The target is RNA polymerase subunit sigma-24 from Planctomycetota.

Target sequence: MKVARERDRRAWMSDIVDRYEGPLVRYAARITGDLHLAGDVVQETFLRLCRKEERDEEDHIAEWLFTVCRNRAIDALRRGKYRRSLNGAEPPETAVSSPDTIGKREEEDRMVKELEQLPKPQQEVLRLKFQEGLSYREIGRITGNSVTNVGFLIHTGLKRLRERLAGADLTPST

Starting binder: SGAEEAVYAAIRTTIETLKAEGLMPAQSADELLDDLEKLRKDPDGMPEAIIMAQFLRIYIERVEAAQ

This is the structural model for those sequences.
């Protein structure tokens, strides 16, 4: 049974990597501001999954992956900021490109750009909810927020996005 | 208004379809349906509902591209 279980785990692992690598890289890149660091973070996240001895319920694997990814991304960001501080140079303000912006419609591009202007907590919960399809409970556990505060951040973020998009529409071309 | 009720109904149908097709986890979809109903009852809820609809369009494109 050990060989059949090991083969099944490899197939399951391959499916998880295929499903979550892109989402996790996007998420980590938003935290680190650096695609190379994000790639390292996601690689470490999957290495930790490989070493995980318990088979989790598939319903909770996304929560686990994003939690580990978030923690590793924050650690990587802190190490990167410490290094830059010791070097005394401020890094160039090059925005990390979203890997999913290619081929998007103009309307969606405008909303994505406005989303980037929101306070970080609002951005994070909105992306986890609407881009990754996570529940309020899962988002709360990933981010260390209560379910109530997740709901507040989401509704506040939606309202602020609407206000920003309406303001852009109020500028006449004449 | 009748036009606003049609918009809420379209968003609801979109979420229900994502749930029924397994493209969005049931718990996440049910939370959005609850949120949508709260927005429908709020006289100022339509702007947030419109943004929710835009996020749902992006979500659909992502899950369809993953297939």
């Amino acid at each position: 049974m050990k060989v059949a279980r090991e083969r099944d785990r490899r197939a399951w692992m391959s499916d998880i990597v295929d499903r979550y690598e892109g989402p996790l890289v996007r998420y980590a890149a938003r935290i680190t501001g650096d695609l190379h660091l994000a790639g390292d973070v996601v690689q470490e996240t999957f290495l930790r999954l490989c070493r995980k001895e318990e088979r989790d319920e598939e319903d909770h694997i996304a929560e686990w992956l994003f939690t580990v990814c978030r923690n590793r991304a924050i650690d990587a960001l802190r190490r990167g900021k410490y290094r830059r501080s010791l070097n005394g140079a401020e890094p160039p303000e090059t925005a990390v490109s979203s890997p999913d912006t290619i081929g998007k419609r103009e309307e969606e591009d405008r909303m994505v750009k406005e989303l980037e202007q929101l306070p970080k907590p609002q951005q994070e919960v909105l992306r986890l909810k609407f881009q990754e399809g996570l529940s309020y409970r899962e988002i709360g556990r990933i981010t260390g927020n209560s379910v109530t505060n997740v709901g507040f951040l989401i509704h506040t973020g939606l309202k602020r996005l609407r206000e920003r998009l309406a303001g852009a529409d109020l500028t006449p071309s004449t | 208004s009748g036009a606003e009720e049609a918009v809420y109904a379209a968003i609801r149908t979109t979420i229900e379809t994502l749930k029924a097709e397994g493209l969005m986890p049931a718990q996440s979809a049910d939370e959005l349906l609850d949120d949508l109903e709260k927005l429908r009852k709020d006289p100022d809820g339509m702007p947030e509902a419109i943004i929710m609809a835009q996020f749902l369009r992006i979500y659909i494109e992502r899950v369809e591209a993953a297939q």

All structures and outcomes here are computed rather than measured, so every ranking reflects predicted binding.

Problem: The starting binder is the first template, the best design so far. How does P47→Y compare with it?

Solution: It ranks about level, and the template stays. Proline in the binder's third helix rests against target R162, and the larger tyrosine does the same without finding another steady partner.

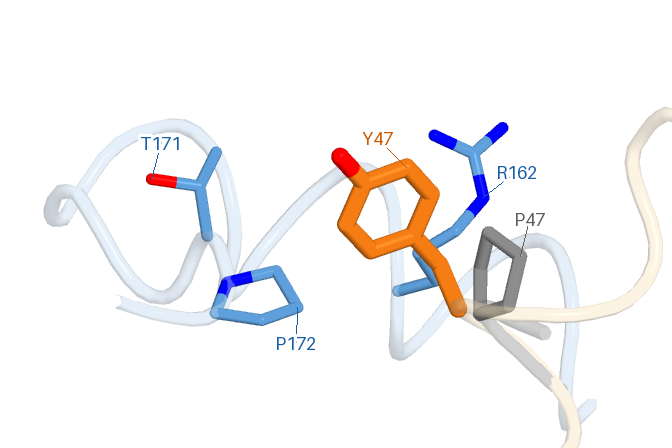
P47→Y, with the old side chain gray, the new one orange, and target R162, T171 and P172 blue. Each close-up shows one of several predicted models, with close polar atoms joined by dashes; the text counts only contacts that most of the models share.

Problem: What does P47→D/R57→E/I58→N do?

Solution: The mutant ranks lower. In the template, P47 touches target R162, R57 forms a salt bridge with target E107, and I58 lies against target E108 and M111. The mutant cannot be placed reliably, but reversing the charge beside E107 and putting a polar group by M111 are plausible costs.

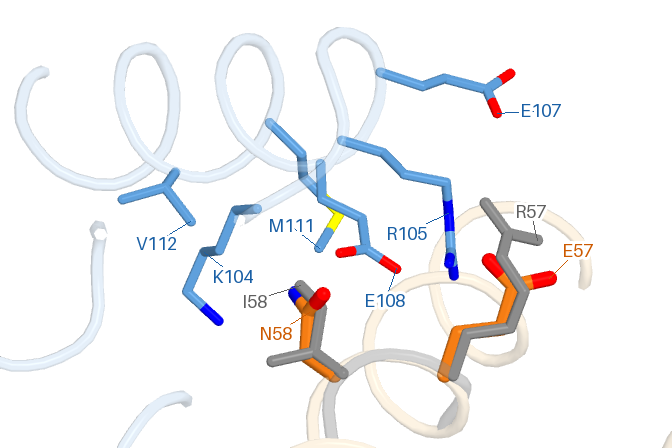
I58→N and R57→E, overlaid on the template's pose near target E107, E108 and M111.

Problem: How does A26→P/S28→D/Q54→E/R62→L fare?

Solution: It ranks lower than the template. Binder S28 hydrogen-bonds to the backbone of target G133, Q54 touches target M111, R62 sits near the likewise positive target R26, and A26 has no steady partner. The new arrangement is uncertain; disturbing the serine's bond or putting proline in a helix may outweigh any relief of repulsion.

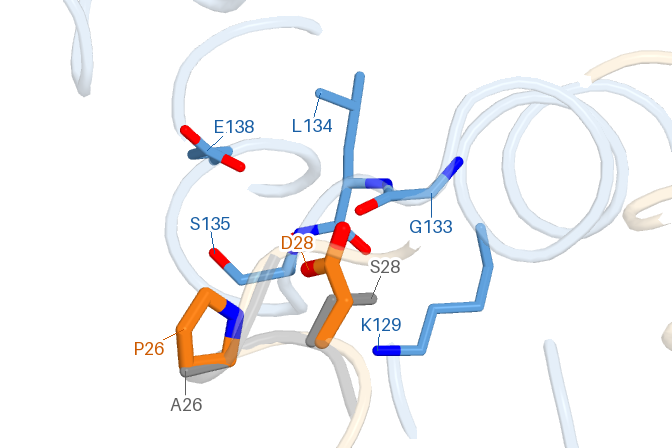
S28→D and A26→P, overlaid on the template's pose near target K129, G133 and S135.

Problem: Where does I51→Q/Q54→I/I58→N/R62→Y rank?

Solution: Lower, with no dependable model of the complex. Binder I51 nestles against target L158, L161 and R162, while Q54 and I58 meet target M111. Replacing both isoleucines with amides probably weakens hydrophobic packing, though no change is tested alone.

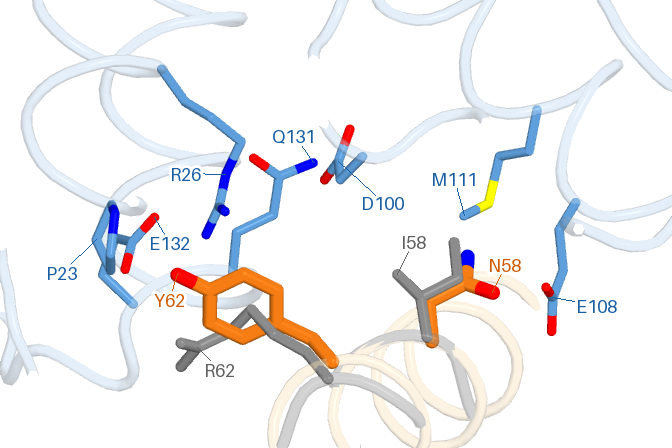
R62→Y and I58→N, overlaid on the template's pose near target R26, E108 and M111.

Problem: What comes of L39→E/P47→D/I58→F/E61→N?

Solution: This combination ranks lower. Binder E61 has a salt bridge to target R105 that asparagine cannot keep, and L39 only grazes target H155. The other changes alter side chains facing target R162 and M111. With the new contacts unresolved, the cause stays open.

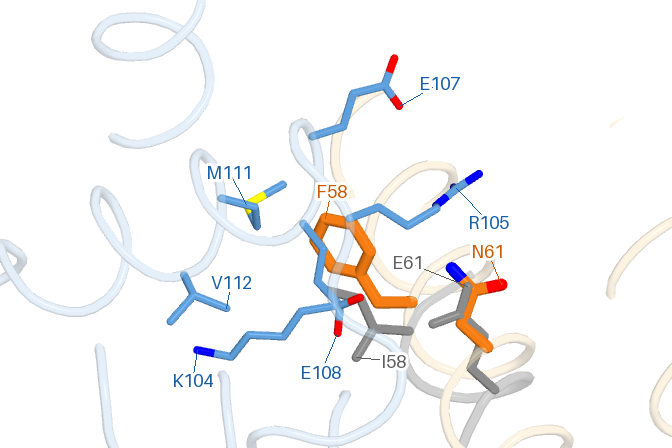
I58→F and E61→N near target R105, E108 and M111.

Problem: How does S28→M/D35→T/F55→Y compare?

Solution: It ranks lower. Binder S28 and D35 hydrogen-bond to target G133 and Y136 respectively, and F55 sits among target M111, F130, L158 and L161. The mutant's placement is unclear, but it may lose those bonds while pushing a hydroxyl into an oily pocket.

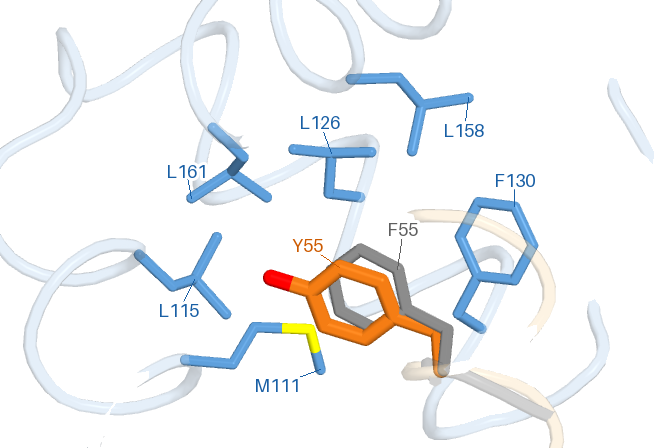
F55→Y, overlaid on the template's pose among target M111, F130, L158 and L161.

Problem: What is the effect of P47→Y/Q54→M/R62→Y?

Solution: The result is a lower rank and no trustworthy pose. Since P47→Y alone is neutral, suspicion falls on replacing binder Q54, beside target M111, or binder R62, near target R26. The old contacts do not explain the drop.

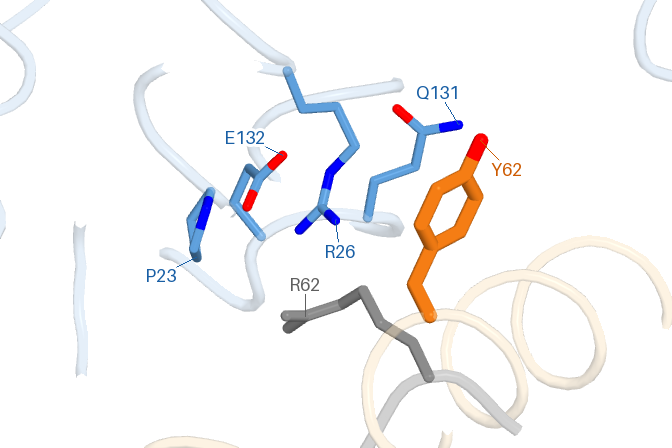
R62→Y near target P23, R26, Q131 and E132.

Problem: What happens with F55→W alone?

Solution: Tryptophan ranks lower than phenylalanine. Its contacts cannot be assigned with confidence, but the pocket formed by target M111, F130, L158 and L161 may not accommodate the larger double ring. Hydrophobic character alone seems insufficient here.

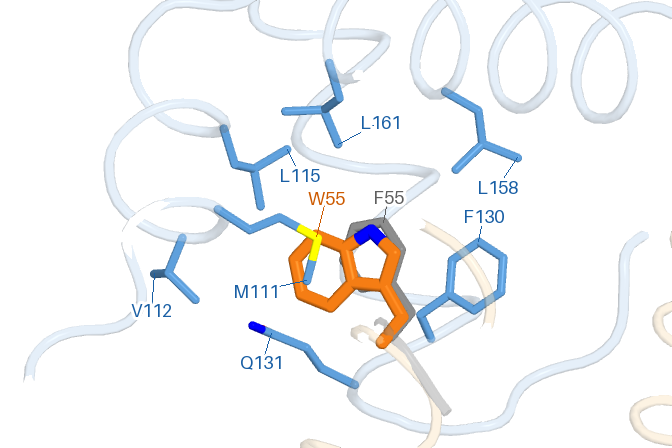
F55→W among target M111, L115, F130, L158 and L161.

Problem: And R62→Q alone?

Solution: This mutant ranks higher and becomes the template. Arginine holds a positive charge close to target R26, whereas neutral glutamine lies against target Q131 and hydrogen-bonds to its backbone. Trading repulsion for a bond likely explains the gain, even though binder D35 loses its packing against target Y136 and binder E61 its salt bridge to target R105.

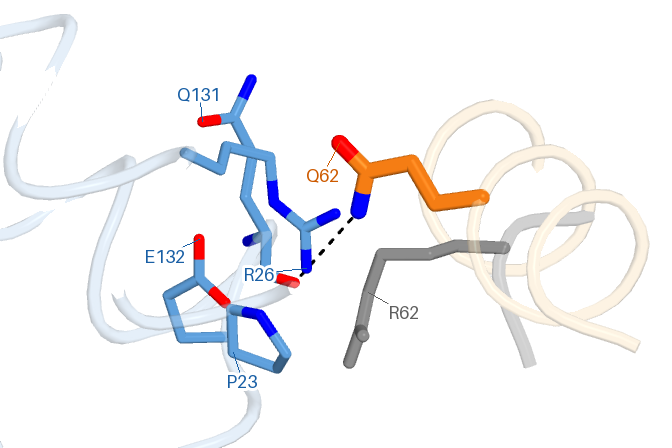
R62→Q near target P23, R26, Q131 and E132.

Problem: How does E48→D/F55→W/E61→D perform?

Solution: It ranks far lower, with no reliable placement. Binder E48 hydrogen-bonds to target H155, F55 fills the hydrophobic pocket, and E61 sits near target E108, a like-charge pairing that aspartate would not cure. Tryptophan, already unfavorable alone, is a likely contributor.

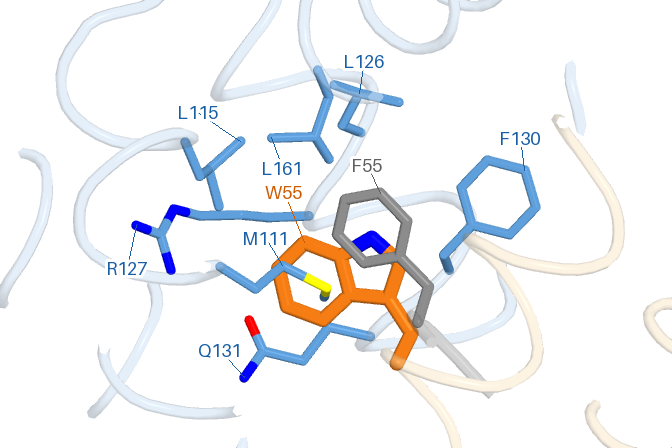
F55→W among target M111, L115, L126 and F130.

Problem: What follows from L32→P/Y59→Q/E61→A/Q62→Y?

Solution: The rank is far lower. Binder L32 leans on target K129 and F130, while Y59 and Q62 engage target Q131. No clear pose emerges, but proline could distort the binder's second helix, and tyrosine may forfeit the hydrogen bond made by Q62.

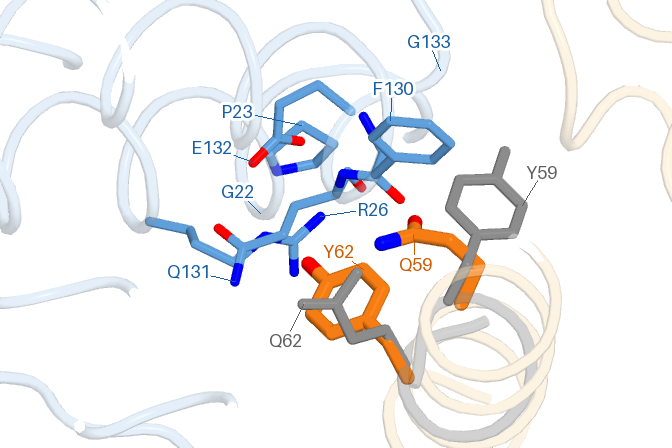
Y59→Q and Q62→Y, overlaid on the template's pose near target R26, Q131 and E132.

Problem: Where does Y59→F stand?

Solution: Lower than the template. Binder Y59 lies against target Q131, and phenylalanine removes only its hydroxyl. That group seems to matter, but the template's contacts do not show why, and the mutant's are uncertain.

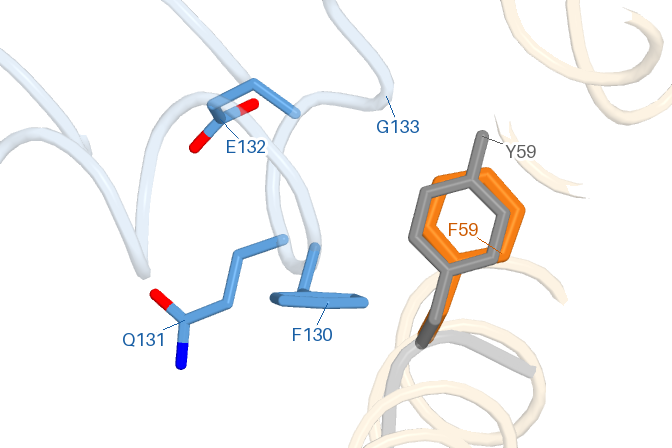
Y59→F near target F130, Q131, E132 and G133.

Problem: What does Q27→E do?

Solution: It ranks higher and is carried forward. Glutamine in the binder's second helix touches target S135. Glutamate, nearly the same shape, keeps that contact and adds a salt bridge to target R137, the probable source of the gain.

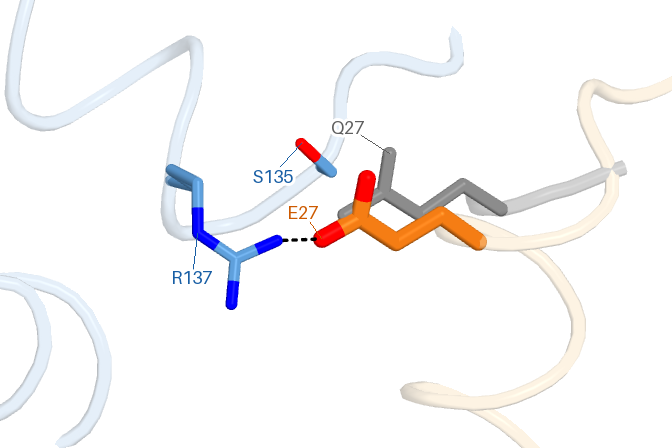
Q27→E beside target S135 and R137.

Problem: How does E48→D/R57→W/Q62→R fare?

Solution: The mutant ranks far lower. Binder E48 and Q62 hydrogen-bond to target H155 and Q131 respectively, while R57 only brushes target E108. The new geometry is unresolved, but restoring R62 undoes an earlier gain and presumably revives the repulsion with target R26.

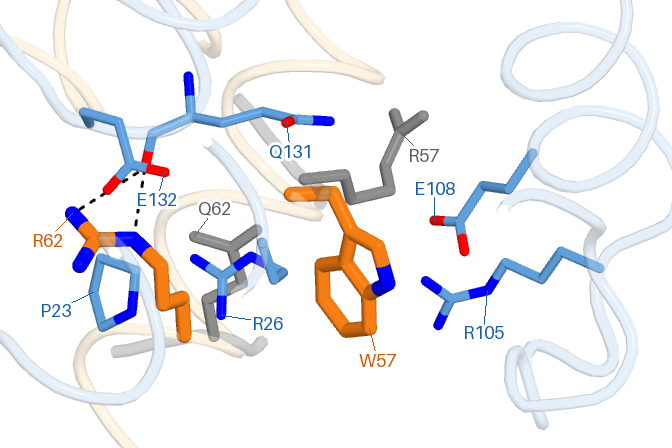
Q62→R and R57→W near target R26, E108 and Q131.

Problem: What comes of L39→Y/F55→M/I58→W?

Solution: It ranks far higher, giving a new template. Binder I58 touches only target E108, whereas W58 spreads across target M111, V112, L115, F130 and Q131. Binder M55 keeps target M111 and F130, gives up L115, L158 and L161, and reaches L126. Binder Y39 skims target H155 and L158, where leucine has no steady contact.

Elsewhere, binder L56 and Y59 settle against target F130, and Q62 loses its bond to target Q131. Flexible methionine may make room for tryptophan to cover the hydrophobic surface, but the credit belongs to the combination.

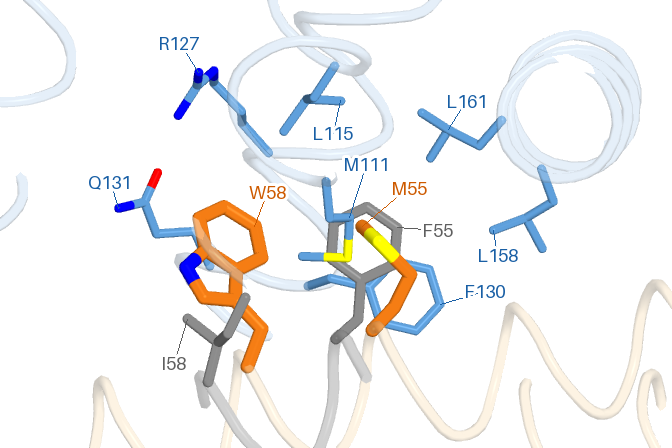
F55→M and I58→W among target M111, L115, F130 and Q131.

Problem: How does Y8→F/E48→D/W58→V/I60→V compare?

Solution: It ranks higher, and all these changes enter the template. The binder shifts on the target. Its D48 forms a salt bridge with target R162, replacing the bond from E48 to target H155. Of the tryptophan's partners, V58 retains only target Q131; binder positions 8 and 60 have no steady contact before or after.

Binder Y39 now rests on target L158, and the backbone of binder D44 bonds to target R162. Binder S28 exchanges bonds to target K129 and L134 for one to the S135 backbone. The smaller valine may permit this reseating, though no change is isolated.

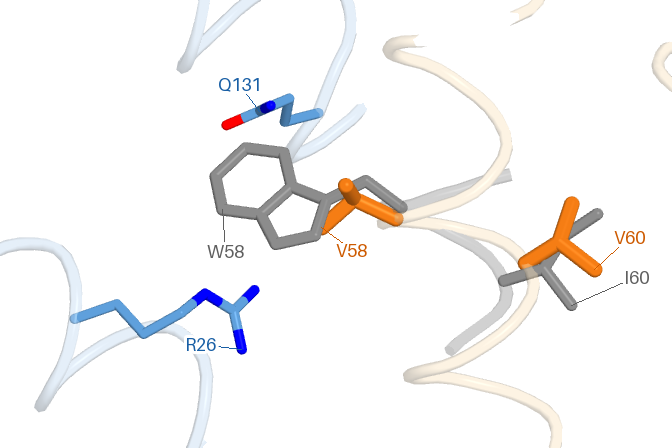
W58→V and I60→V, with the old binder laid onto the new pose and target R26 and Q131 drawn.

Problem: What is the effect of S28→D/D35→E/Q54→E/V58→F?

Solution: This mutant ranks far lower and cannot be positioned with confidence. Binder S28 bonds to the backbone of target G133 and S135, D35 bonds to target Y136, and Q54 and V58 touch target M111 and Q131 respectively. Aspartate lacks serine's hydrogen-bond donor, which may matter, as may the added charge and bulk elsewhere.

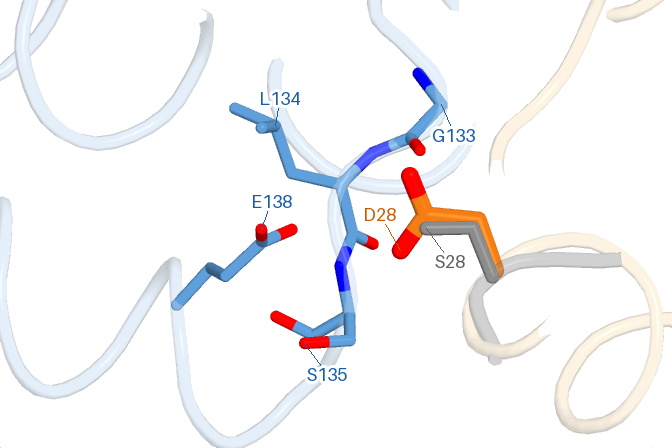
S28→D, overlaid on the template's pose near target G133, S135 and E138.

The best design carries Y8→F/Q27→E/L39→Y/E48→D/F55→M/I58→V/I60→V/R62→Q. It ranks far higher than the start, and its interface is predicted with confidence.

Final binder: SGAEEAVFAAIRTTIETLKAEGLMPAESADELLDDLEKYRKDPDGMPDAIIMAQMLRVYVEQVEAAQ

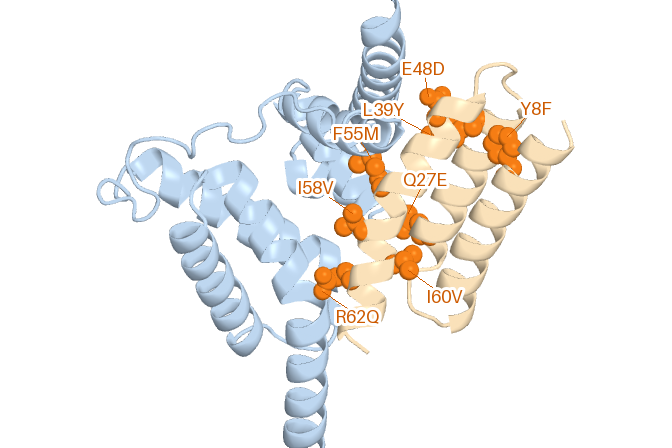
The final complex, with the target pale blue, the binder pale orange, and side chains that differ from the start as orange spheres.

The predictions favor a hydrophobic center built on the binder's second and third helices. Binder L32 and M52 cover target F130, I51 meets target L158, L161 and L165, and Y39 also reaches L158. Flexible M55 fits among target M111, L115, L126 and F130. Position 58 accepts tryptophan or valine, in different poses.

Around that center, they favor matched polar groups. Binder S28 bonds to the target backbone, E31 pairs with target K129, D35 bonds to target Y136, and D48 pairs with target R162. Glutamate helps at binder position 27, although its bridge to target R137 is absent from the final model. Binder Y59 and neutral Q62 end up hydrogen-bonded to target R19 and R26 respectively.

Single changes argue against tryptophan at binder position 55, phenylalanine at 59 and arginine at 62. Aspartate at 28, polar residues at 51 or 58, and proline in the second helix also look unfavorable, but that evidence comes only from combined changes.